Editing a nanobody against a STAS/SEC14 domain-containing protein

The target was a STAS/SEC14 domain-containing protein from Bacteroidota.

Target sequence: MKMYQNDHVVVAVEYHAHLLQQVWQGLPSSENYREASLVSLQLAEKHHLSRWLIDQQQLRQFNPMDLQWFTQQWLPEAIYRLPARVRIAVVLTDLNQFNKLGSDLVLRAAFDMNPAIASRYFLDTASARAWLSTPHPSP

Starting nanobody (numbered sequentially, not by an antibody scheme): QLQLVESGGGLVQAGGSLRLSCTASGSVFIMGWFRQGPGKEREFVAYINVDSGFTYYADSVKGRFTISRDNAKNTLYLQMNSLKSEDTAVYYCAAQPRNSRSSDDVWGKGTRVTVSS

Here is the predicted structure of the unmutated complex.
Amino acid sequence: MKMYQNDHVVVAVEYHAHLLQQVWQGLPSSENYREASLVSLQLAEKHHLSRWLIDQQQLRQFNPMDLQWFTQQWLPEAIYRLPARVRIAVVLTDLNQFNKLGSDLVLRAAFDMNPAIASRYFLDTASARAWLSTPHPSP
Amino acid sequence: QLQLVESGGGLVQAGGSLRLSCTASGSVFIMGWFRQGPGKEREFVAYINVDSGFTYYADSVKGRFTISRDNAKNTLYLQMNSLKSEDTAVYYCAAQPRNSRSSDDVWGKGTRVTVSS
């Protein structure tokens, strides 16, 4: 179900799967990036969304200053407000390493704040969805 | 079509310095350096955002390498100090073209850096 959209992102939720999906494109403005990030946090907290599918196949680049804002302001709030065991699947092509670099920075910061976060890269959404659907290992 | 030309690679002793250059043929949004050592995956080194001047470095080079840009020459630099044998690699310039519909990065052909003990 589509919950939010702007010129650079569509945010959708699959409630039964506890899944939040973002589909990015182009060069998001700071307003569009930060608004979508805040909406996603609100949705994930409200609906207990522990599985994130971040599709960046059509993304050129996130603004580095917005990634700095994300790691310094958004992530600490998200770590506090969201479930401890979050899975993050990032879908991107192997032809855009600056895109991957942005994701590497964010995912590393998230893991440093909460080592229970699991993240993985995929070349397509089908593989990402399959991984997100696997049960967490039991102790 | 954006083209990137690297230069400045060579043989240097451990503890020495080199400066790499990369000249872009057109307008870019972001420029940076990646490297690939023998038998290793390509890894990030440093980048600069052309508009803001924001720089970012891999942990392995922070404090030893400095990225900078000469806007008038459309040229990216990597000053590499205190070189270690682990810095031996082919160094690739990469950029995001400003006026392209593609999300693909553009890559140079690379310049070889060898650090001997």

All structures and binding effects here were model predictions, and experiments might show something different.

The first step changed Q to L at position 96 and S to N at position 103 of the starting nanobody, the initial template. Binder Q96 had hydrogen-bonded to the target's N96 and R60 backbone and rested against its F98, while binder S103 had touched target R60 and bonded through its backbone to target N96. Predicted affinity decreased sharply, and no reliable binding arrangement emerged. Leucine cannot reproduce the hydrogen bonds of glutamine's amide, a plausible cause, although either edit could have contributed.

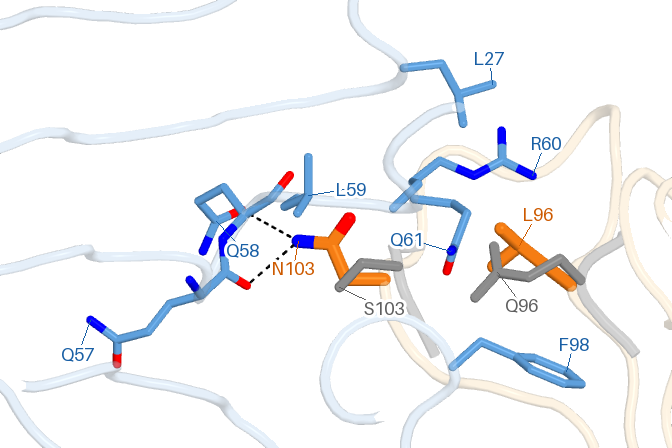
Q to L at position 96 and S to N at position 103 near target R60, Q61 and F98, with old side chains gray, new ones orange and target residues blue. The close-ups each come from a single predicted structure, whose polar contacts are dashed; a bond that most other predictions lack is treated as absent in the text.

The second step tried Q to E at position 96, the same hydrogen-bonding site, with D to L at position 104, where aspartate had lain against target L95. The pair was predicted to be very damaging. The nanobody could not be placed with confidence. Glutamate keeps glutamine's shape but lacks its hydrogen-bond donor, which the target backbone may have required.

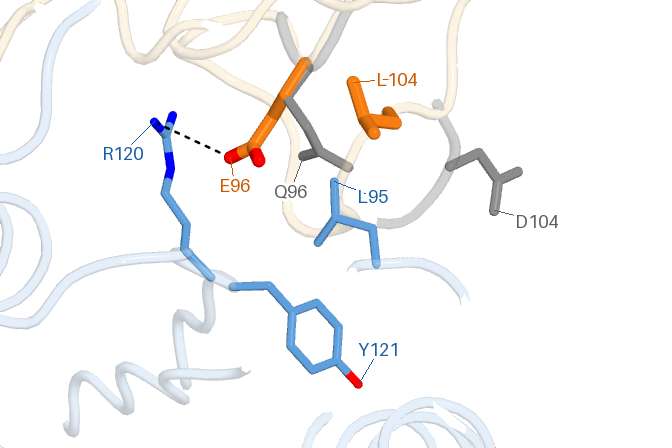
Q to E at position 96 and D to L at position 104, with target L95, R120 and Y121.

Next came S to E at position 100 and D to F at position 105. The backbone of binder S100 had bonded to target R60. Binder D105 had paired backbone to backbone with target L95, touched target N96 and F98, and hydrogen-bonded to the target backbone at Q97 and F98. This design was predicted to bind far worse, and its contacts were uncertain. A small carboxylate is well suited to accepting bonds from backbone amides at the start of a helix, a role that phenylalanine presumably could not fill.

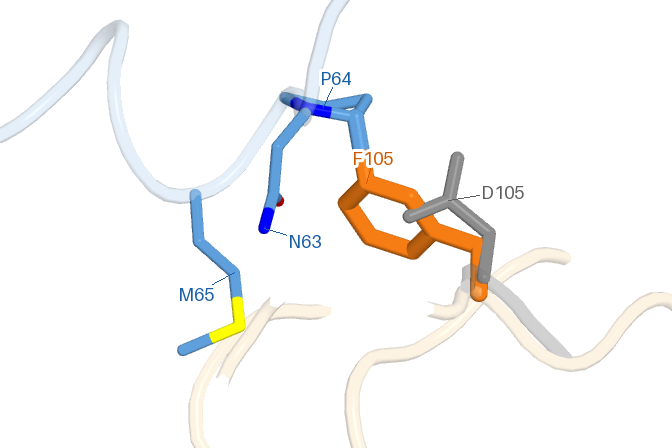
D to F at position 105, with target N63, P64 and M65.

The fourth step combined Y to H at position 56, where tyrosine had leaned on target L105, with D to M at position 105, beside the target's Q97 and F98 backbone. The result was far inferior by the score and gave no dependable complex. Methionine is flexible but a poor hydrogen-bond acceptor, so the trouble at binder position 105 probably went beyond the bulk of a ring. Histidine may also have weakened a hydrophobic contact.

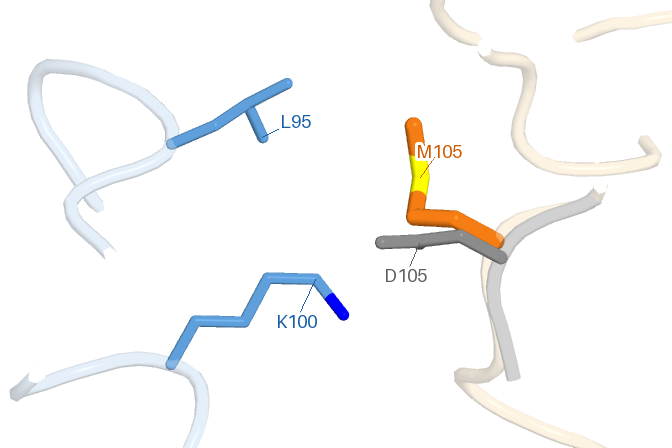
D to M at position 105, with target L95 and K100.

In the fifth step, Q to Y at position 96 and S to W at position 100 replaced two residues that had bonded to target R60. A large decrease in predicted affinity followed, leaving the binding geometry unresolved. Two big aromatic groups may have crowded a binder loop that had fitted closely against the target.

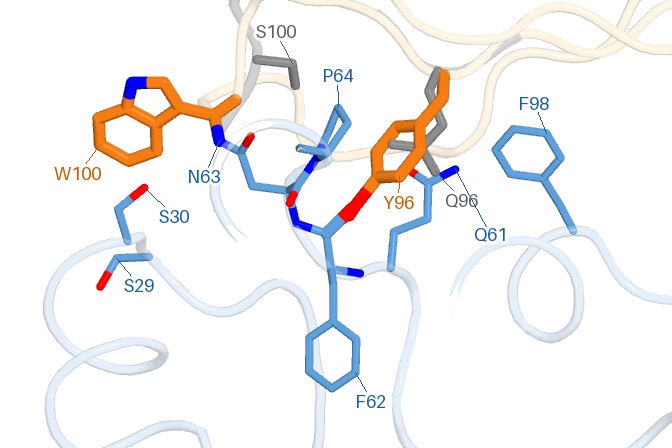
Q to Y at position 96 and S to W at position 100, with target Q61, F62, P64 and F98.

The sixth step changed P to L at position 97, whose backbone had bonded to target R60, and D to G at position 105, which had engaged the target from L95 to F98. These edits were predicted to be severely damaging, and no trustworthy interface was found. Glycine could hardly have clashed, which suggested that losing the carboxylate was costly in itself. Both edits may also have loosened the loop.

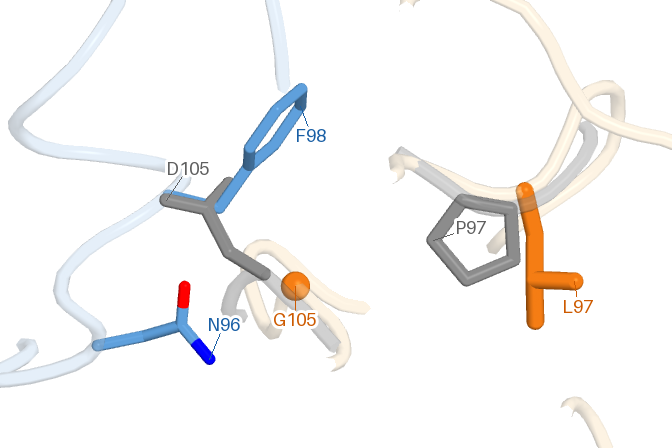
P to L at position 97 and D to G at position 105, with target N96 and F98.

The seventh step made the edits G to W at position 32 and Y to F at position 47. The glycine had only grazed target F98, whereas the tyrosine had contacted target P64, F98 and L101. Predicted affinity decreased greatly, with no convincing placement of the nanobody. Tryptophan may have filled the space that target F98 needed, although this step did not separate the two edits.

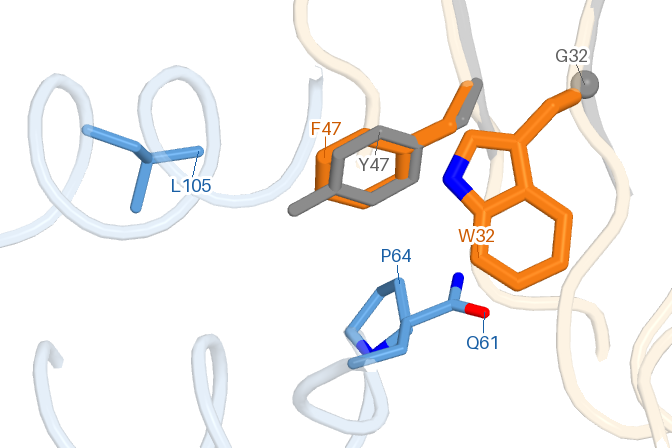
G to W at position 32 and Y to F at position 47, with target Q61, P64 and L105.

The eighth step, still on the starting template, changed F to Y at position 29 and S to G at position 103. The phenylalanine had touched target L27 and Q61, and the serine had met target R60 and N96. The design was predicted to bind better and became the template. Binder Y29 touched only target L27, while binder G103 kept the backbone bond to target N96 but lost the contact with target R60. Binder Q96 now rested against that arginine, and binder Y47 lost its contact with target P64. Glycine may have let the loop settle differently, but the contacts did not clearly explain the gain.

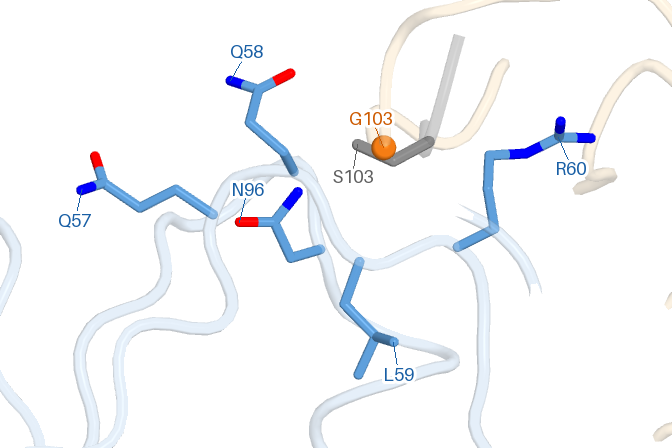
S to G at position 103, with target Q58, R60 and N96.

On this template, the ninth step introduced S to D at position 100 and D to M at position 104. The serine's backbone had bonded to target R60, and the aspartate had touched target L95 and hydrogen-bonded to target N96. By the score, the variant was far inferior. Its contacts could not be assigned reliably. Methionine might seem a natural partner for leucine, but removing a polar bond and relocating a charge may have disturbed the loop.

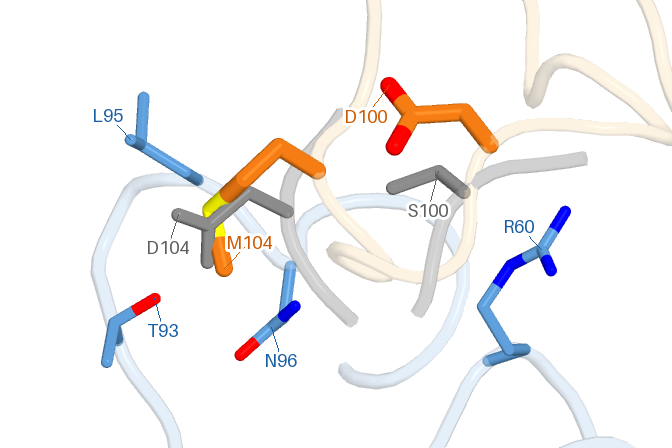
S to D at position 100 and D to M at position 104, with target R60, L95 and N96.

The tenth step paired Y to K at position 29, which had rested on target L27, with R to T at position 98, which had only brushed target R60. Much worse binding was predicted, without a well-defined complex. Lysine may have been a poor substitute for a ring beside leucine, though such sparse contacts hardly explained so large a loss.

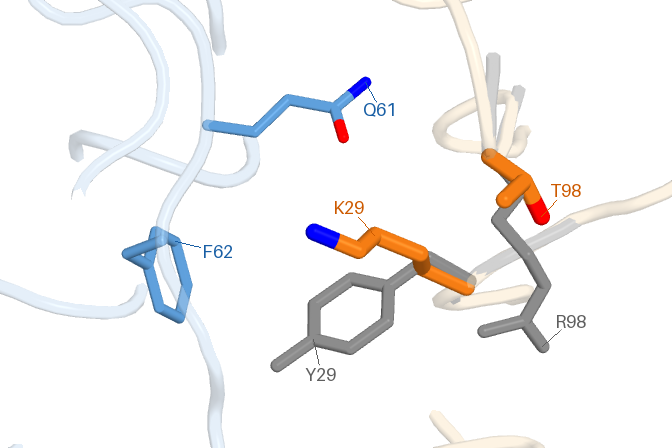
Y to K at position 29 and R to T at position 98, with target Q61 and F62.

The eleventh step joined Y to F at position 47 with P to A at position 97. The tyrosine had contacted target F98 and L101, and the proline's backbone had bonded to target R60. The pair was predicted to be tolerated, with essentially no change, and the template was retained. Binder F47 kept those contacts and added target F62 and P64, and binder I30 also reached target F62, but binder A97 only skimmed target R60. Added packing may have offset the lost bond. The result also pointed to tryptophan as the likelier problem in the seventh step.

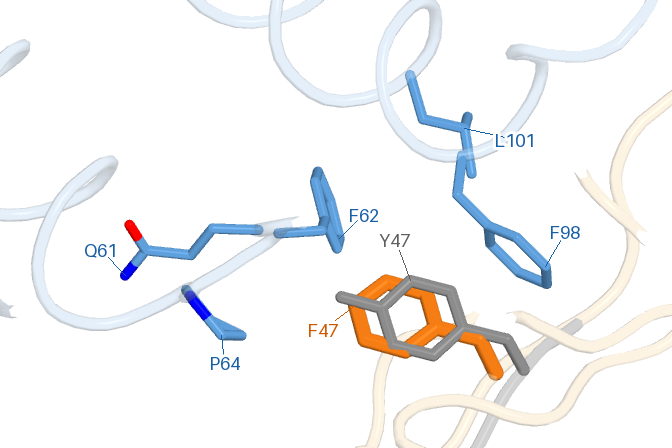
Y to F at position 47, with target F62, P64, F98 and L101.

The twelfth step changed G to K at position 103, whose backbone had bonded to target N96, and D to I at position 105, which had bonded to the target backbone at L95, Q97 and F98. Predicted affinity decreased steeply, and the nanobody's position was left in doubt. Loss of the aspartate again offered a likely reason, and lysine may have added repulsion near target R60.

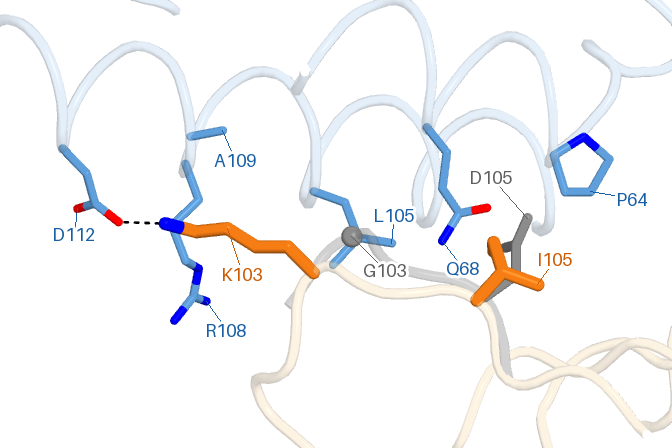
G to K at position 103 and D to I at position 105, with target P64, Q68, L105 and R108.

The thirteenth step combined S to D at position 100, beside target R60, with D to I at position 104, beside target L95 and N96. This variant was predicted to bind worse. Binder D100 kept the backbone bond to target R60 without gaining a salt bridge, and binder I104 touched target L95 but lacked the bond to target N96, perhaps explaining the decline. The penalty was milder than in the ninth step, which differed only in having methionine at 104, so that missing bond could not be the whole story.

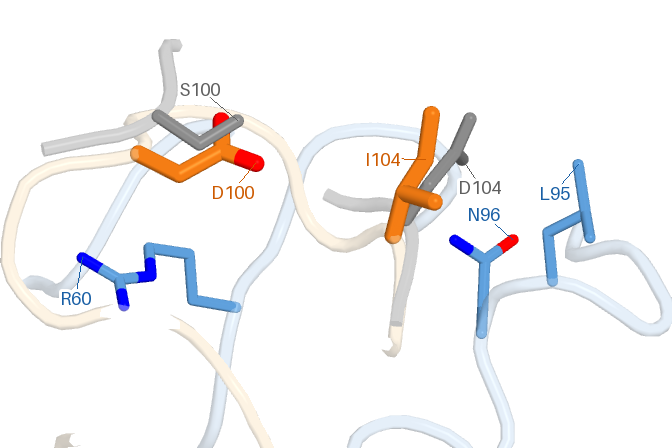
S to D at position 100 and D to I at position 104, with target R60, L95 and N96.

The fourteenth step changed I to H at position 30 and G to A at position 103. The isoleucine had lain against target Q61 and F98, and the glycine's backbone had bonded to target N96. Predicted affinity increased greatly, and both edits entered the template. Binder H30 hydrogen-bonded to the backbone of target F62 and packed against target F62 and F98. Binder A103 kept the backbone bond and restored contact with target R60.

Elsewhere, binder N49 and S52 reached target P64 and M65, respectively, binder Y29 shifted from target L27 to Q61, and binder Q96 lost its packing against target R60 and F98. Histidine probably suited a site offering both aromatic neighbors and an available backbone group, while alanine may have steadied the loop with little added bulk. The gain could not be assigned to either edit alone.

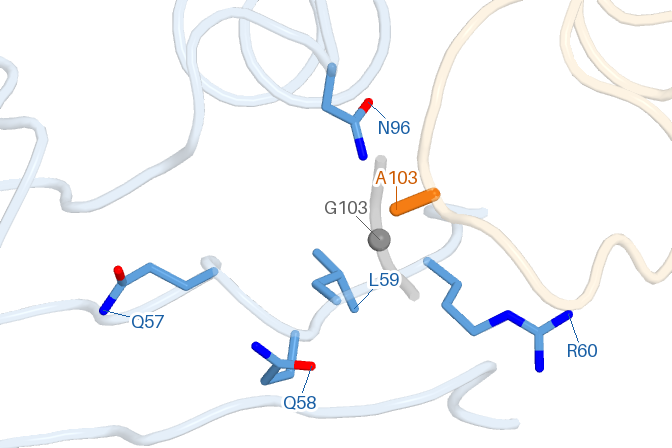
G to A at position 103, with target Q58, R60 and N96.

The fifteenth step tried P to D at position 97, which had lightly touched target Q61, and D to Y at position 104, which had contacted target L95. The combination was predicted to be highly damaging and yielded no credible bound structure. Since the old contacts were modest, these residues may have mattered mainly for the shape of the loop.

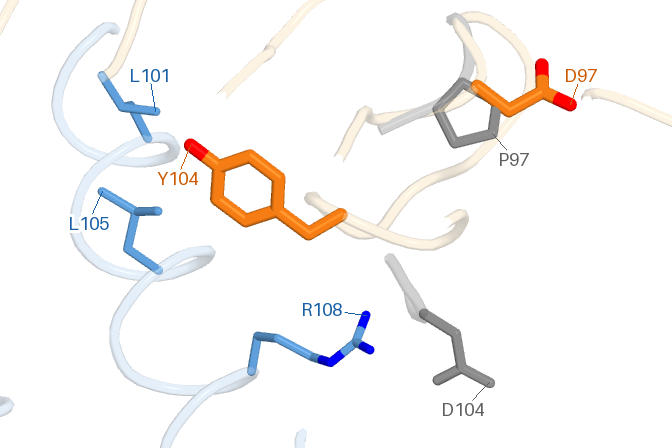
P to D at position 97 and D to Y at position 104, with target L101, L105 and R108.

The sixteenth step changed Y to F at position 29, which had touched target Q61, and H to I at position 30, which had engaged target F62 and F98. The design was far inferior by the score. Binder F29 contacted target L27, R60 and Q61, and binder I30 contacted target Q61 and F98, but the bond to the target F62 backbone vanished. Binder N49, S52 and Y56 lost contact with target P64, M65 and L101, respectively, and new contacts from binder Q96, P97 and A103 did not compensate. Alanine at 103 was therefore insufficient alone. Histidine seemed the likelier missing piece, although position 29 had changed with it.

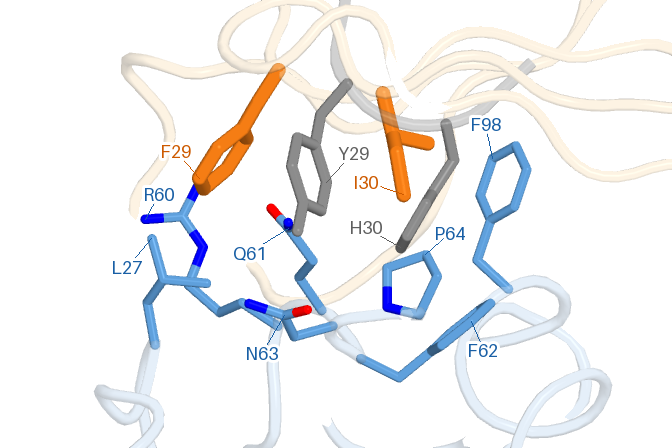
Y to F at position 29 and H to I at position 30, with target L27, R60, Q61, F62 and F98.

The best design overall came from the fourteenth step and carried F to Y at position 29, I to H at position 30 and S to A at position 103. It was predicted to bind far better than the starting nanobody, with moderate confidence in the modelled interface.

Final sequence: QLQLVESGGGLVQAGGSLRLSCTASGSVYHMGWFRQGPGKEREFVAYINVDSGFTYYADSVKGRFTISRDNAKNTLYLQMNSLKSEDTAVYYCAAQPRNSRSADDVWGKGTRVTVSS

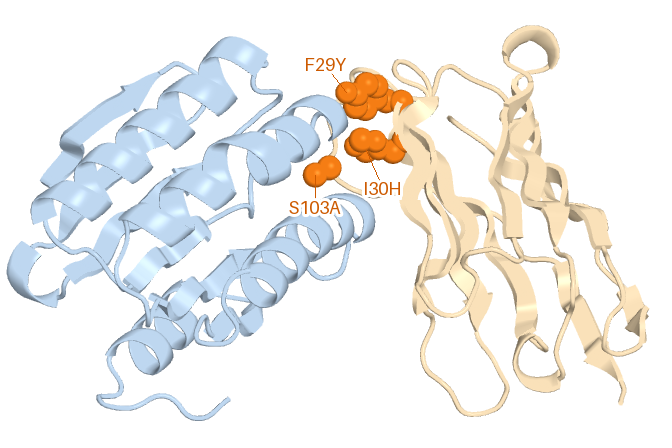
The whole final complex, with the target pale blue, the binder pale orange and side chains that differ from the start shown as orange spheres.

Taken together, the predictions favored a binder that hydrogen-bonded to two target stretches, R60 to F62 and L95 to F98. On the binder, this meant histidine at 30 alongside tyrosine at 29, glutamine at 96, serine at 100, a small residue such as alanine at 103, and aspartate at 105. Aromatic residues at binder positions 34, 44, 47, 54, 56 and 107 covered target P64, Q97, F98, L101 and L105, with either tyrosine or phenylalanine appearing acceptable at 47. Binder D59 formed a salt bridge with target R108, which also lay near the like charge of binder K62, but neither position was tested.

The predictions disfavored every design that replaced binder Q96, D104 or D105, as well as those with tryptophan at 32 or lysine at 29 or 103, although each of these edits came with a partner. Overall, they favored keeping the polar loop compact and avoiding the exchange of its hydrogen-bonding groups for hydrophobic bulk.